# Reading a nanobody interface, one substitution at a time

How does a binder hold a surface that is greasy in one spot and charged in the next? The target here is 5-carboxymethyl-2-hydroxymuconate isomerase from a Paracoccaceae bacterium, and the site in question lies mostly on its helices. Small alanines and a valine offer shallow nonpolar footing, a tryptophan offers a broad aromatic face, and acids and glutamines sit among them, asking for polar partners. A good binder has to satisfy both kinds of neighbor at once. The binder is a nanobody, a single antibody domain that makes contact largely through three loops, CDR1 to CDR3. All structures and outcomes below are computed by a structure prediction model; nothing has been measured in a laboratory.

Target sequence: MAHLSIEYSENLGRQVDMAAFCEVARQAMAGSGTFPLAGIRVRAYCADHVAIGDGGDDLAFADLILRMGKGRDEATRLQVVEAVYAALENWVRPQITMPFALSLELVEINYPFAEKRLNTIRPALLARGAENV

Starting nanobody sequence: EVQLVESGGGLVQTGDSLRLSCAASGSTSGIITMAWFRQAPGKQRELVARVLGETSTKYADFAKVRFTISRDTAKQTVYLQMSSLRPEDTAVYYCAVSILSGTYWGQGTQVTVSS

Predicted starting complex, target first:
């Protein structure tokens, strides 16, 4: 499992196509070589209410939490964080005209207190001929 | 490196239709969006419409009713069907393609709508 959750300020969404931002993240995660395709799930949530820094209305953020399964070493986890962060930073930076913070934290899923038994995505991708499922 | 070739522009009359095409070539794996922008004289470049992935579309308010964007993934080509054209649609129309490394732009195709 590789879940990327994105919380962002509404003013960011006025400058940045956040659906495209999710696709950038999905491609970066897929291209890292670390995650089976069937496990990659990216979503973004607009914060209904924010208070940032000094309370100014012109401050923006996107806060990212990557939840992945245990078993990768520290070097692999650091490489994944850098690959995903760099892809998003490079893609979004030219579009931003306000003070902006992009943050990404990687957390490991708290095994064995996780269940994922129901999954029809993997067989559907296999039926399409996808690899690294 | 992605190369873009726009076509289909020209001089038309108010009420006419045009179909713009943009073919992408080169390193086209991993395309995130294919889009049309336009720039009228003295104005900033503005989004007309974009396709995310294969079928997810977004339109500017002025385009929602009269324009349709579509993508042929096999040909890596994006189309803009424009109908009920008006003089205010006169602009250079630019194709844009986004991949992870950035956005690539065509050289533009002129659309001129006379009254």
């Amino acid at each position: 499992m590789a879940h990327l959750s994105i919380e962002y300020s509404e003013n960011l969404g006025r400058q940045v196509d956040m659906a495209a931002f999710c696709e950038v993240a999905r491609q970066a995660m897929a291209g890292s070589g670390t995650f089976p395709l069937a496990g990659i799930r990216v979503r973004a949530y607009c914060a209904d209410h924010v208070a940032i820094g000094d309370g100014g209305d012109d401050l923006a953020f996107a806060d990212l939490i990557l939840r992945m399964g245990k078993g990768r070493d520290e070097a692999t986890r650091l490489q994944v964080v850098e690959a995903v962060y760099a892809a998003l930073e490079n893609w979004v930076r030219p579009q931003i005209t306000m003070p902006f913070a992009l943050s990404l934290e990687l957390v490991e899923i708290n095994y064995p207190f996780a269940e994922k038994r129901l999954n029809t995505i993997r067989p559907a991708l296999l039926a399409r001929g996808a690899e690294n499922v | 490196e992605v190369q873009l070739v726009e076509s289909g522009g020209g001089l038309v009359q108010t009420g006419d239709s045009l179909r713009l095409s943009c073919a992408a070539s080169g390193s086209t794996s991993g395309i995130i969006t294919m889009a049309w922008f336009r720039q009228a004289p003295g104005k900033q470049r503005e989004l007309v419409a974009r396709v995310l992935g294969e079928t997810s579309t977004k339109y500017a308010d002025f385009a929602k009713v009269r324009f349709t964007i579509s993508r042929d993934t096999a040909k890596q080509t994006v189309y803009l069907q424009m109908s009920s054209l008006r003089p205010e649609d006169t602009a250079v129309y630019y194709c844009a393609v986004s991949i992870l490394s950035g956005t690539y732009w065509g050289q533009g195709t002129q659309v001129t709508v006379s009254s």

Residues are numbered sequentially along each chain, not by an antibody scheme. In the starting model, CDR1 of the binder places Ile32 against the target's Ala20, Glu23 and Val24, while the backbone of Gly30 hydrogen bonds to Gln27. In CDR2, Arg50 forms a salt bridge with Asp17, and Leu52 rests on Ala19, Ala20 and Glu23. In CDR3, Ser98 hydrogen bonds to Trp91, and Leu100 covers Val24 and Gln27. This is the first working design. Each variant below is compared with the working design of its moment.

(1) The first variant joins two CDR3 substitutions, S98Y and L100K. They replace the serine that hydrogen bonds to the target's Trp91 and the leucine that lies on Val24 and Gln27. Does this variant bind less well than the working design? Yes, less well, according to the prediction, so the starting design stays. The model finds no reliable placement for either new side chain. Lysine's charge probably suits nonpolar Val24 poorly, though the pair cannot be separated.

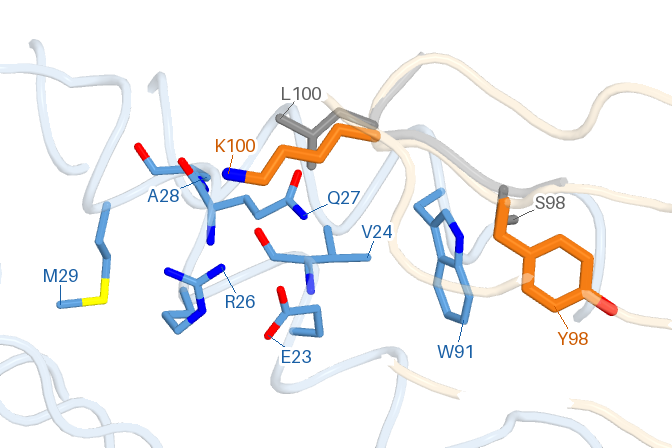
Close-up of S98Y and L100K laid onto the earlier pose, with the old side chains in gray, the new ones in orange, and target residues including Val24, Gln27 and Trp91 in blue. Dashes in these pictures mark polar contacts in a single prediction; the text follows the consensus of the predictions, so the two can differ.

(2) Next come R50F in CDR2 and L100S in CDR3. Arg50 holds the salt bridge to the target's Asp17; Leu100 covers Val24 and Gln27. What is the verdict on the pair? Detrimental, by prediction, and the working design is unchanged. Neither Phe50 nor Ser100 is placed with any certainty. A likely reason is that phenylalanine has no charge with which to answer Asp17, but serine's smaller side chain may matter too.

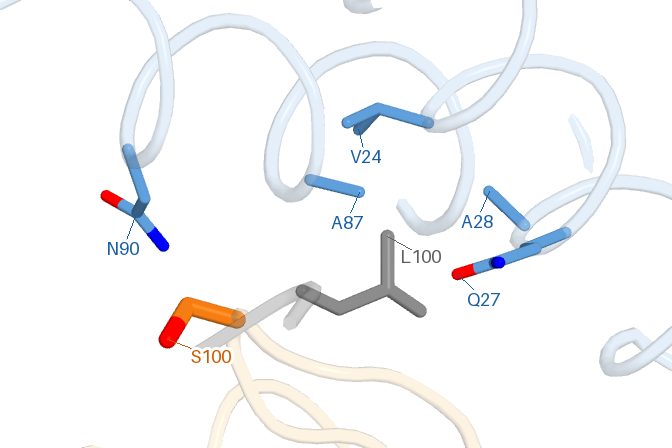
Close-up of L100S near the target's Val24, Gln27 and Ala28.

(3) I32T is a single substitution in CDR1, where Ile32 sits against the target's Ala20, Glu23 and Val24. Does threonine improve the fit with the target? No, predicted binding worsens, and isoleucine stays. The model no longer gives position 32 a dependable contact. Threonine is smaller and more polar than isoleucine, so it presumably offers less to the nonpolar part of this patch.

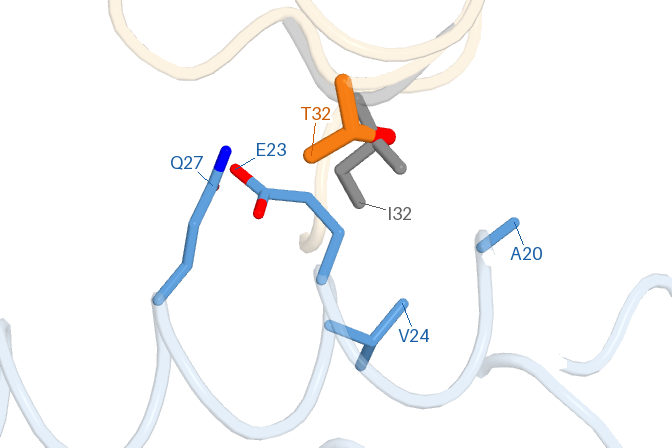
Close-up of I32T laid onto the earlier pose, beside the target's Ala20, Glu23 and Val24.

(4) S98A tests the CDR3 serine alone, taking away the hydroxyl of a residue that hydrogen bonds to the target's Trp91. Does the variant bind less well than the working design? Yes, it is predicted to bind less well, so Ser98 remains. Ala98 has no trustworthy contact in the model. The simplest inference is that alanine's side chain cannot hydrogen bond, and so cannot replace what serine offers.

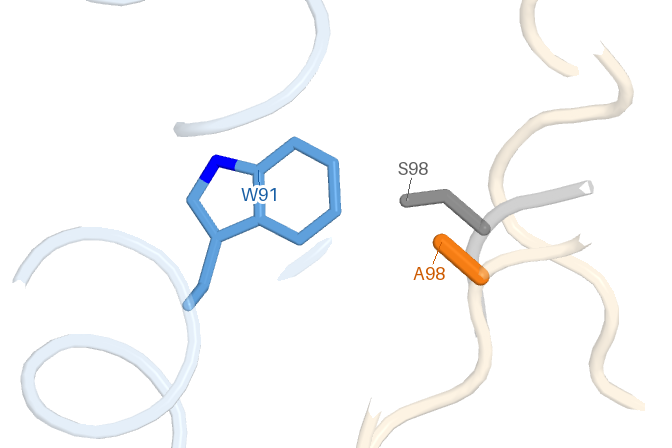
Close-up of S98A near the target's Trp91.

(5) L52Y and I99L arrive together. In CDR2, Leu52 lies against the target's Ala19, Ala20 and Glu23; in CDR3, Ile99 only grazes Trp91. Is the verdict on this pair beneficial or detrimental? Detrimental, the model predicts, and both original residues stay. Neither replacement settles into a clear position. Tyrosine is much larger than leucine and may be too bulky for the small alanines, but I99L could share the blame.

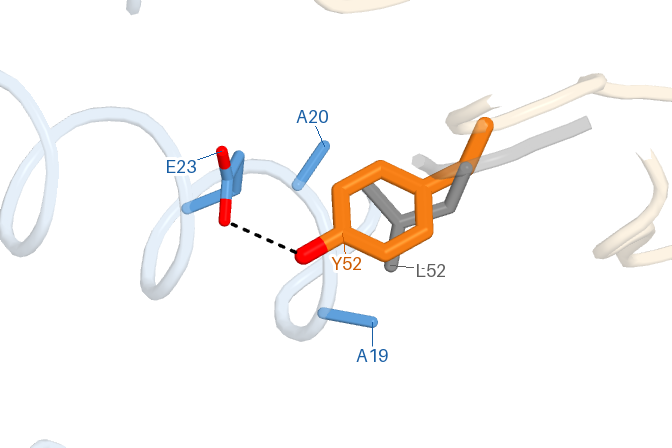
Close-up of L52Y near the target's Ala19, Ala20 and Glu23.

(6) T33S trims one methyl group from a CDR1 residue that has only a glancing contact with the target's Ala20. Does so small a substitution improve complementarity? Yes, predicted binding improves, and Ser33 enters the working design. It now hydrogen bonds to Asp17, and the whole pose shifts. Phe37 gains contact with Gln15, Gln44 hydrogen bonds to Gln15, and Arg45 hydrogen bonds to the backbone of Gln95. In exchange, Gly30 loses its bond to Gln27, Ile32 leaves Val24, and Leu52 leaves Ala20. Serine's smaller size may permit the new arrangement, although the contacts do not show which change matters most.

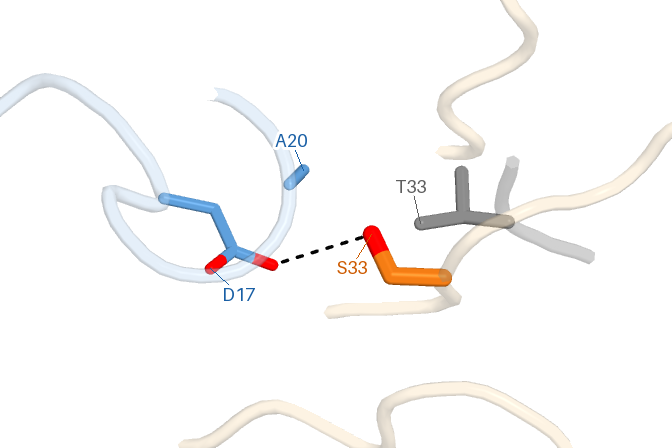
Close-up of T33S near the target's Asp17 and Ala20.

(7) L100Q replaces the CDR3 leucine that still covers the target's Val24 and Gln27. Glutamine is similar in length but polar. Does this variant bind less well than the working design, which now carries Ser33? Yes, far less well by prediction, and Leu100 stays. The model has no firm position for Gln100. In this setting, the amide probably makes a poorer partner for Val24 than leucine does.

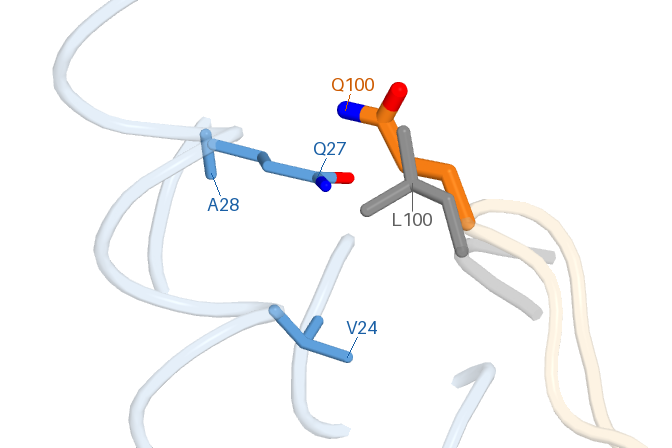
Close-up of L100Q near the target's Val24, Gln27 and Ala28.

(8) T103V swaps a hydroxyl for a methyl group near the end of CDR3. Thr103 both hydrogen bonds to the target's Gln95 and lies against it. What is the verdict on giving up that hydrogen bond? Strongly beneficial, in the model's estimate, and Val103 joins Ser33 in the working design. The valine keeps its contact with Gln95 and adds one with Trp91. Nonpolar valine probably suits the aromatic tryptophan better, enough to outweigh the lost bond.

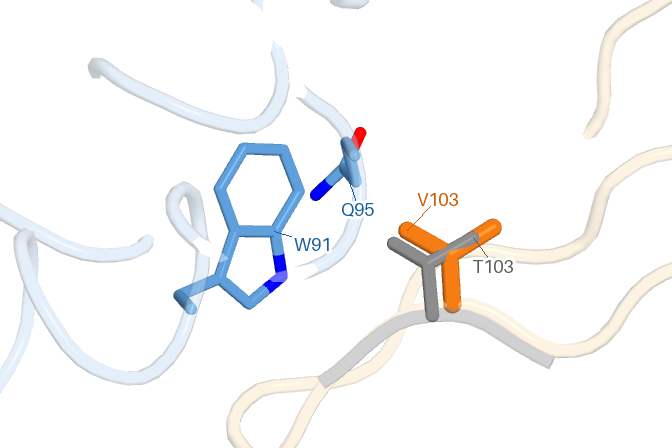
Close-up of T103V near the target's Trp91 and Gln95.

(9) S101P puts a proline into CDR3, at a serine that merely skims the target's Trp91. Does it improve complementarity? No, predicted binding worsens by a wide margin, so Ser101 is kept. The new residue has no well-defined contact. Since the serine does little directly, the contacts explain little; proline's rigid ring may disturb the loop around it.

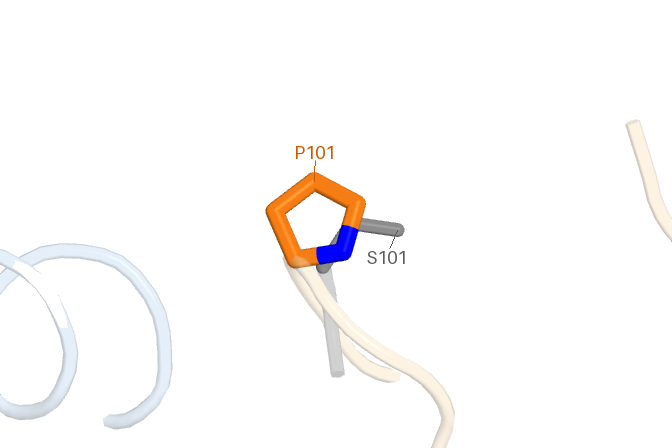
Close-up of S101P, with no target residue near enough to be drawn.

(10) L52V shortens the CDR2 leucine, which in the current pose rests on the target's Ala19 alone. Does this variant bind less well than the working design? Yes, and the predicted loss is large; Leu52 stays. Val52 is not placed reliably. Valine is just as nonpolar, so the likely problem is size: a smaller side chain has less with which to cover the alanine.

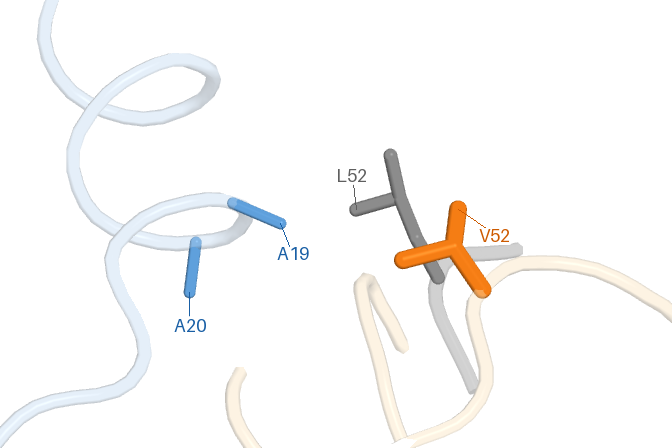
Close-up of L52V near the target's Ala19 and Ala20.

(11) I99K and L100Q change two neighbors in CDR3. Ile99 hydrogen bonds to the target's Trp91 through its backbone, and Leu100 lies on Val24 and Gln27. What is the verdict this time, with glutamine again at position 100? Beneficial, by prediction, and both substitutions are carried forward. Lys99 keeps the backbone bond to Trp91. Gln100 still covers Val24 and Gln27, and its side chain also hydrogen bonds to the backbone of Val24. Glutamine can apparently serve both the polar and nonpolar features here. Whether it now succeeds because of Lys99, or because Val103 is already present, remains untested.

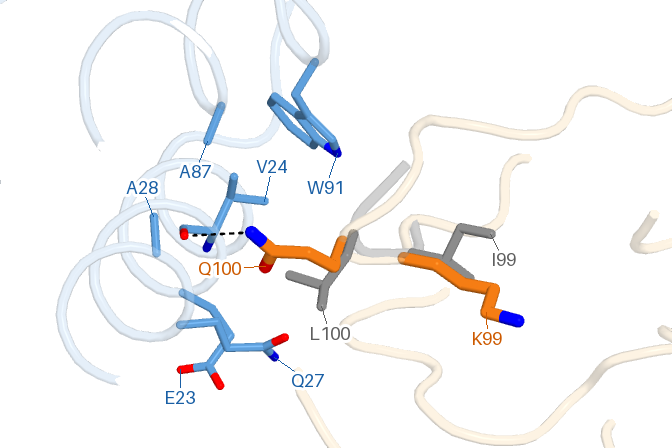
Close-up of I99K and L100Q near the target's Val24, Gln27 and Trp91.

(12) S98W and V103M both enlarge CDR3 side chains. Ser98 now only brushes the target's Ala20 and Trp91, while Val103 lies against Trp91 and Gln95. Does adding bulk improve complementarity? No, binding is predicted to be far worse, and the working design stands. Neither large residue finds a convincing position. Crowding is a plausible cause, but the pair does not reveal which residue is responsible.

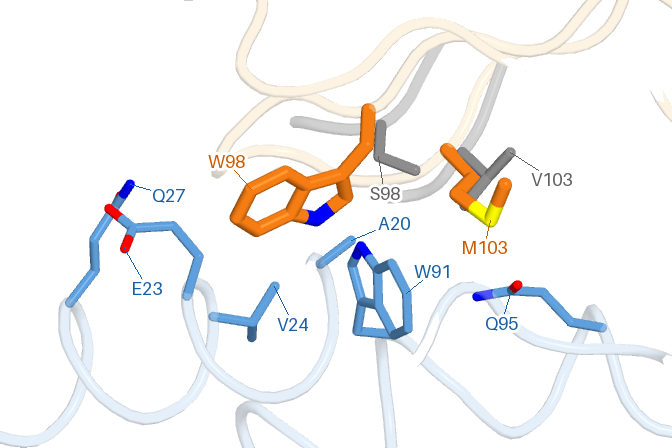
Close-up of S98W and V103M laid onto the earlier pose, near the target's Ala20, Trp91 and Gln95.

(13) L52I is a subtler test: isoleucine has the same atoms as leucine, branched differently. Leu52 rests on the target's Ala19. Does the variant bind less well than the working design? Yes, much less well by prediction, so leucine remains. Yet Ile52 still lies against Ala19, and the listed contacts do not explain the loss. Side-chain shape may matter here, beyond size and greasiness.

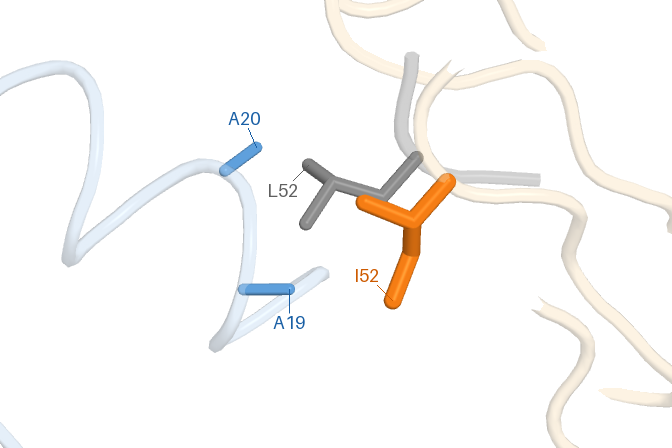
Close-up of L52I near the target's Ala19 and Ala20.

(14) I32V removes one carbon from the CDR1 isoleucine, which now sits against the target's Ala20 and Glu23. What is the verdict on this trim? Detrimental, and heavily so in the prediction; Ile32 stays. Val32 keeps both contacts, and Arg50 even gains one with Ala19. The contacts therefore give no clear reason, though the smaller valine may fill the space less fully.

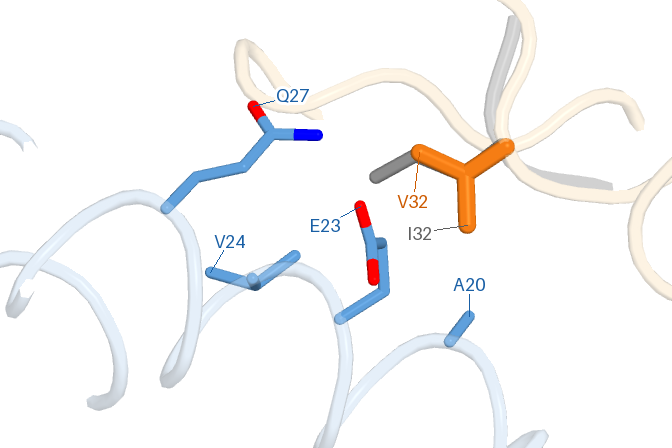
Close-up of I32V near the target's Ala20, Glu23 and Val24.

(15) S33D and V103I alter two positions that already carry substitutions. Ser33 hydrogen bonds to the target's Asp17, and Val103 lies on Trp91 and Gln95. Does the pair improve complementarity? No, predicted binding worsens greatly, and neither is kept. Asp33 sits close to Asp17, acid facing acid, and repulsion is a probable part of the cost. Ile103 keeps Gln95 but loses Trp91. Elsewhere, Phe37 loses Gln15 and Gln100 loses Val24, so the damage cannot be assigned to one substitution.

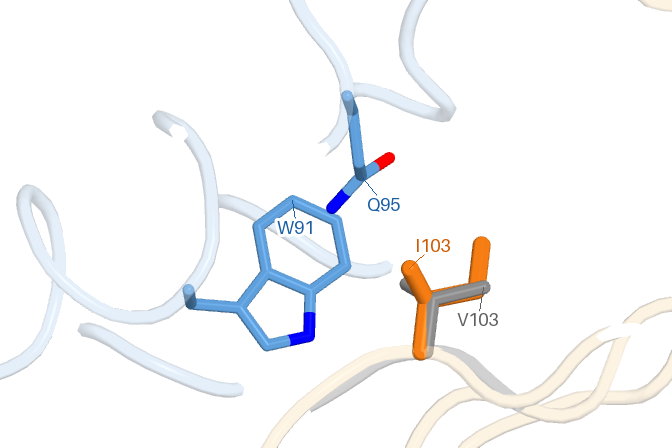
Close-up of V103I near the target's Trp91 and Gln95.

(16) S98D and G102R bring opposite charges into CDR3, at two residues that make only light contact: Ser98 with the target's Ala20 and Trp91, Gly102 with Trp91. Does this variant bind less well than the working design? Yes, by a large predicted margin, and the design is unchanged. Neither charged side chain is placed with assurance. Charge may gain little beside alanine and tryptophan, but the two effects remain tangled.

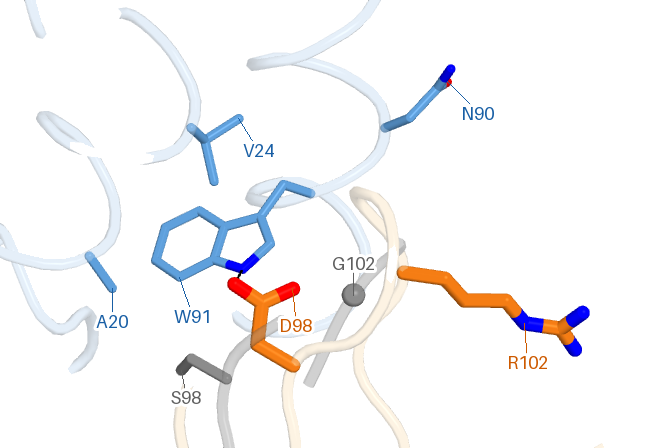
Close-up of S98D and G102R near the target's Ala20, Val24 and Trp91.

(17) S33G strips the side chain from the CDR1 residue that hydrogen bonds to the target's Asp17, while G102I adds a bulky one where glycine just touches Trp91. What is the verdict on the two together? Detrimental, with a large predicted loss, so both original residues stay. Neither new residue has a settled contact. Glycine has no side chain to offer Asp17, which probably contributes, though the added isoleucine may also do harm.

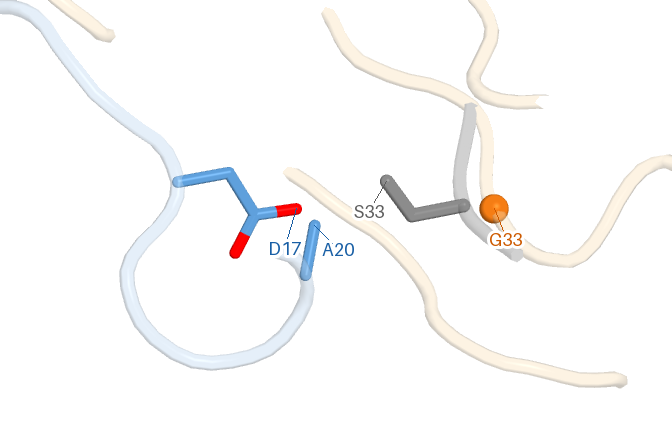
Close-up of S33G laid onto the earlier pose, near the target's Asp17 and Ala20.

(18) S101V returns to the CDR3 serine that skims the target's Trp91, this time with a nonpolar, branched side chain. Does it improve complementarity? No, binding is predicted to worsen, and Ser101 stays. Val101 touches Trp91 as lightly as serine did, so the contacts do not account for the result.

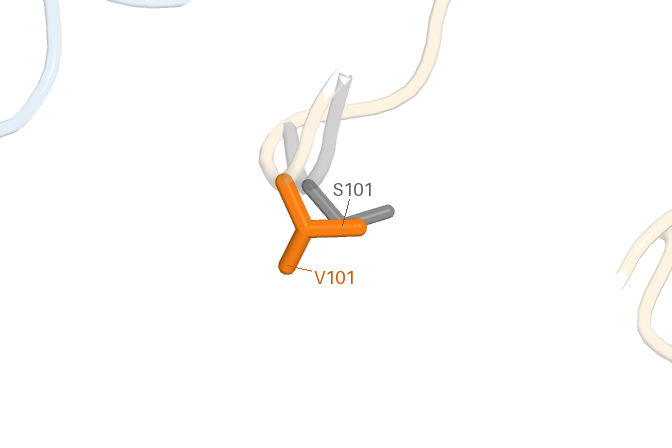
Close-up of S101V, with no target residue near enough to be drawn.

The overall best is therefore the working design reached with I99K and L100Q, which also carries T33S and T103V. It is predicted to bind far better than the starting nanobody.

Final nanobody sequence: EVQLVESGGGLVQTGDSLRLSCAASGSTSGIISMAWFRQAPGKQRELVARVLGETSTKYADFAKVRFTISRDTAKQTVYLQMSSLRPEDTAVYYCAVSKQSGVYWGQGTQVTVSS

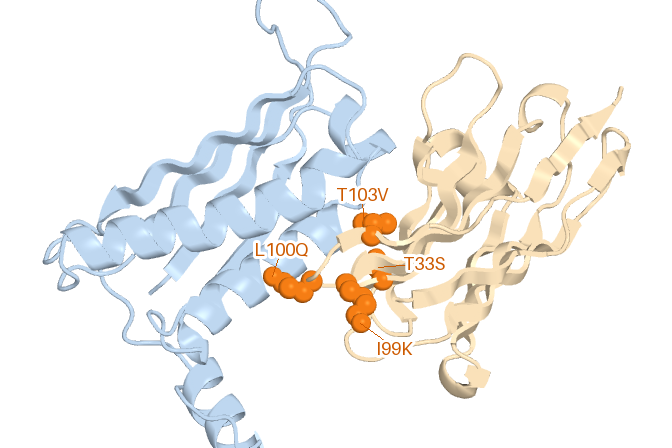
The whole final complex, with the target in pale blue, the binder in pale orange, and the side chains that differ from the start as orange spheres.

What does this target want from a binder? The predictions favor a nonpolar core with well-placed polar contacts around it. At position 32, isoleucine covers Ala20 and Glu23, and both smaller replacements, threonine and valine, are predicted to be worse. At position 52, leucine on Ala19 is favored over valine and isoleucine; tyrosine also fares poorly, though only in a pair. Position 103 favors valine, which reaches both Trp91 and Gln95. Isoleucine and methionine look worse there, but each was tested alongside another substitution.

The polar positions need equal care. Serine at 33 suits Asp17, while aspartate and glycine appear in losing pairs; an acid facing that acid is best avoided. Arg50 supplies the matching positive charge, and its only replacement, phenylalanine, was also tested in a pair. Position 100 depends on its surroundings: glutamine is predicted to hurt in one background and to belong to a winning pair in another, so a failed substitution can merit a second look. Lys99 contacts Trp91 through its backbone, so the value of its side chain is unclear.

In the rest of CDR3, the predictions favor restraint. Ser98, Ser101 and Gly102 touch the target lightly in the final design, yet every replacement tried is predicted to cost binding, some of them only in pairs. Outside the loops, Phe37 and Gln44 meet Gln15, Gln44 also reaches Thr97, and Leu47 shares a backbone hydrogen bond with Arg14. These framework contacts were never tested directly, but they are worth preserving while the loops are changed.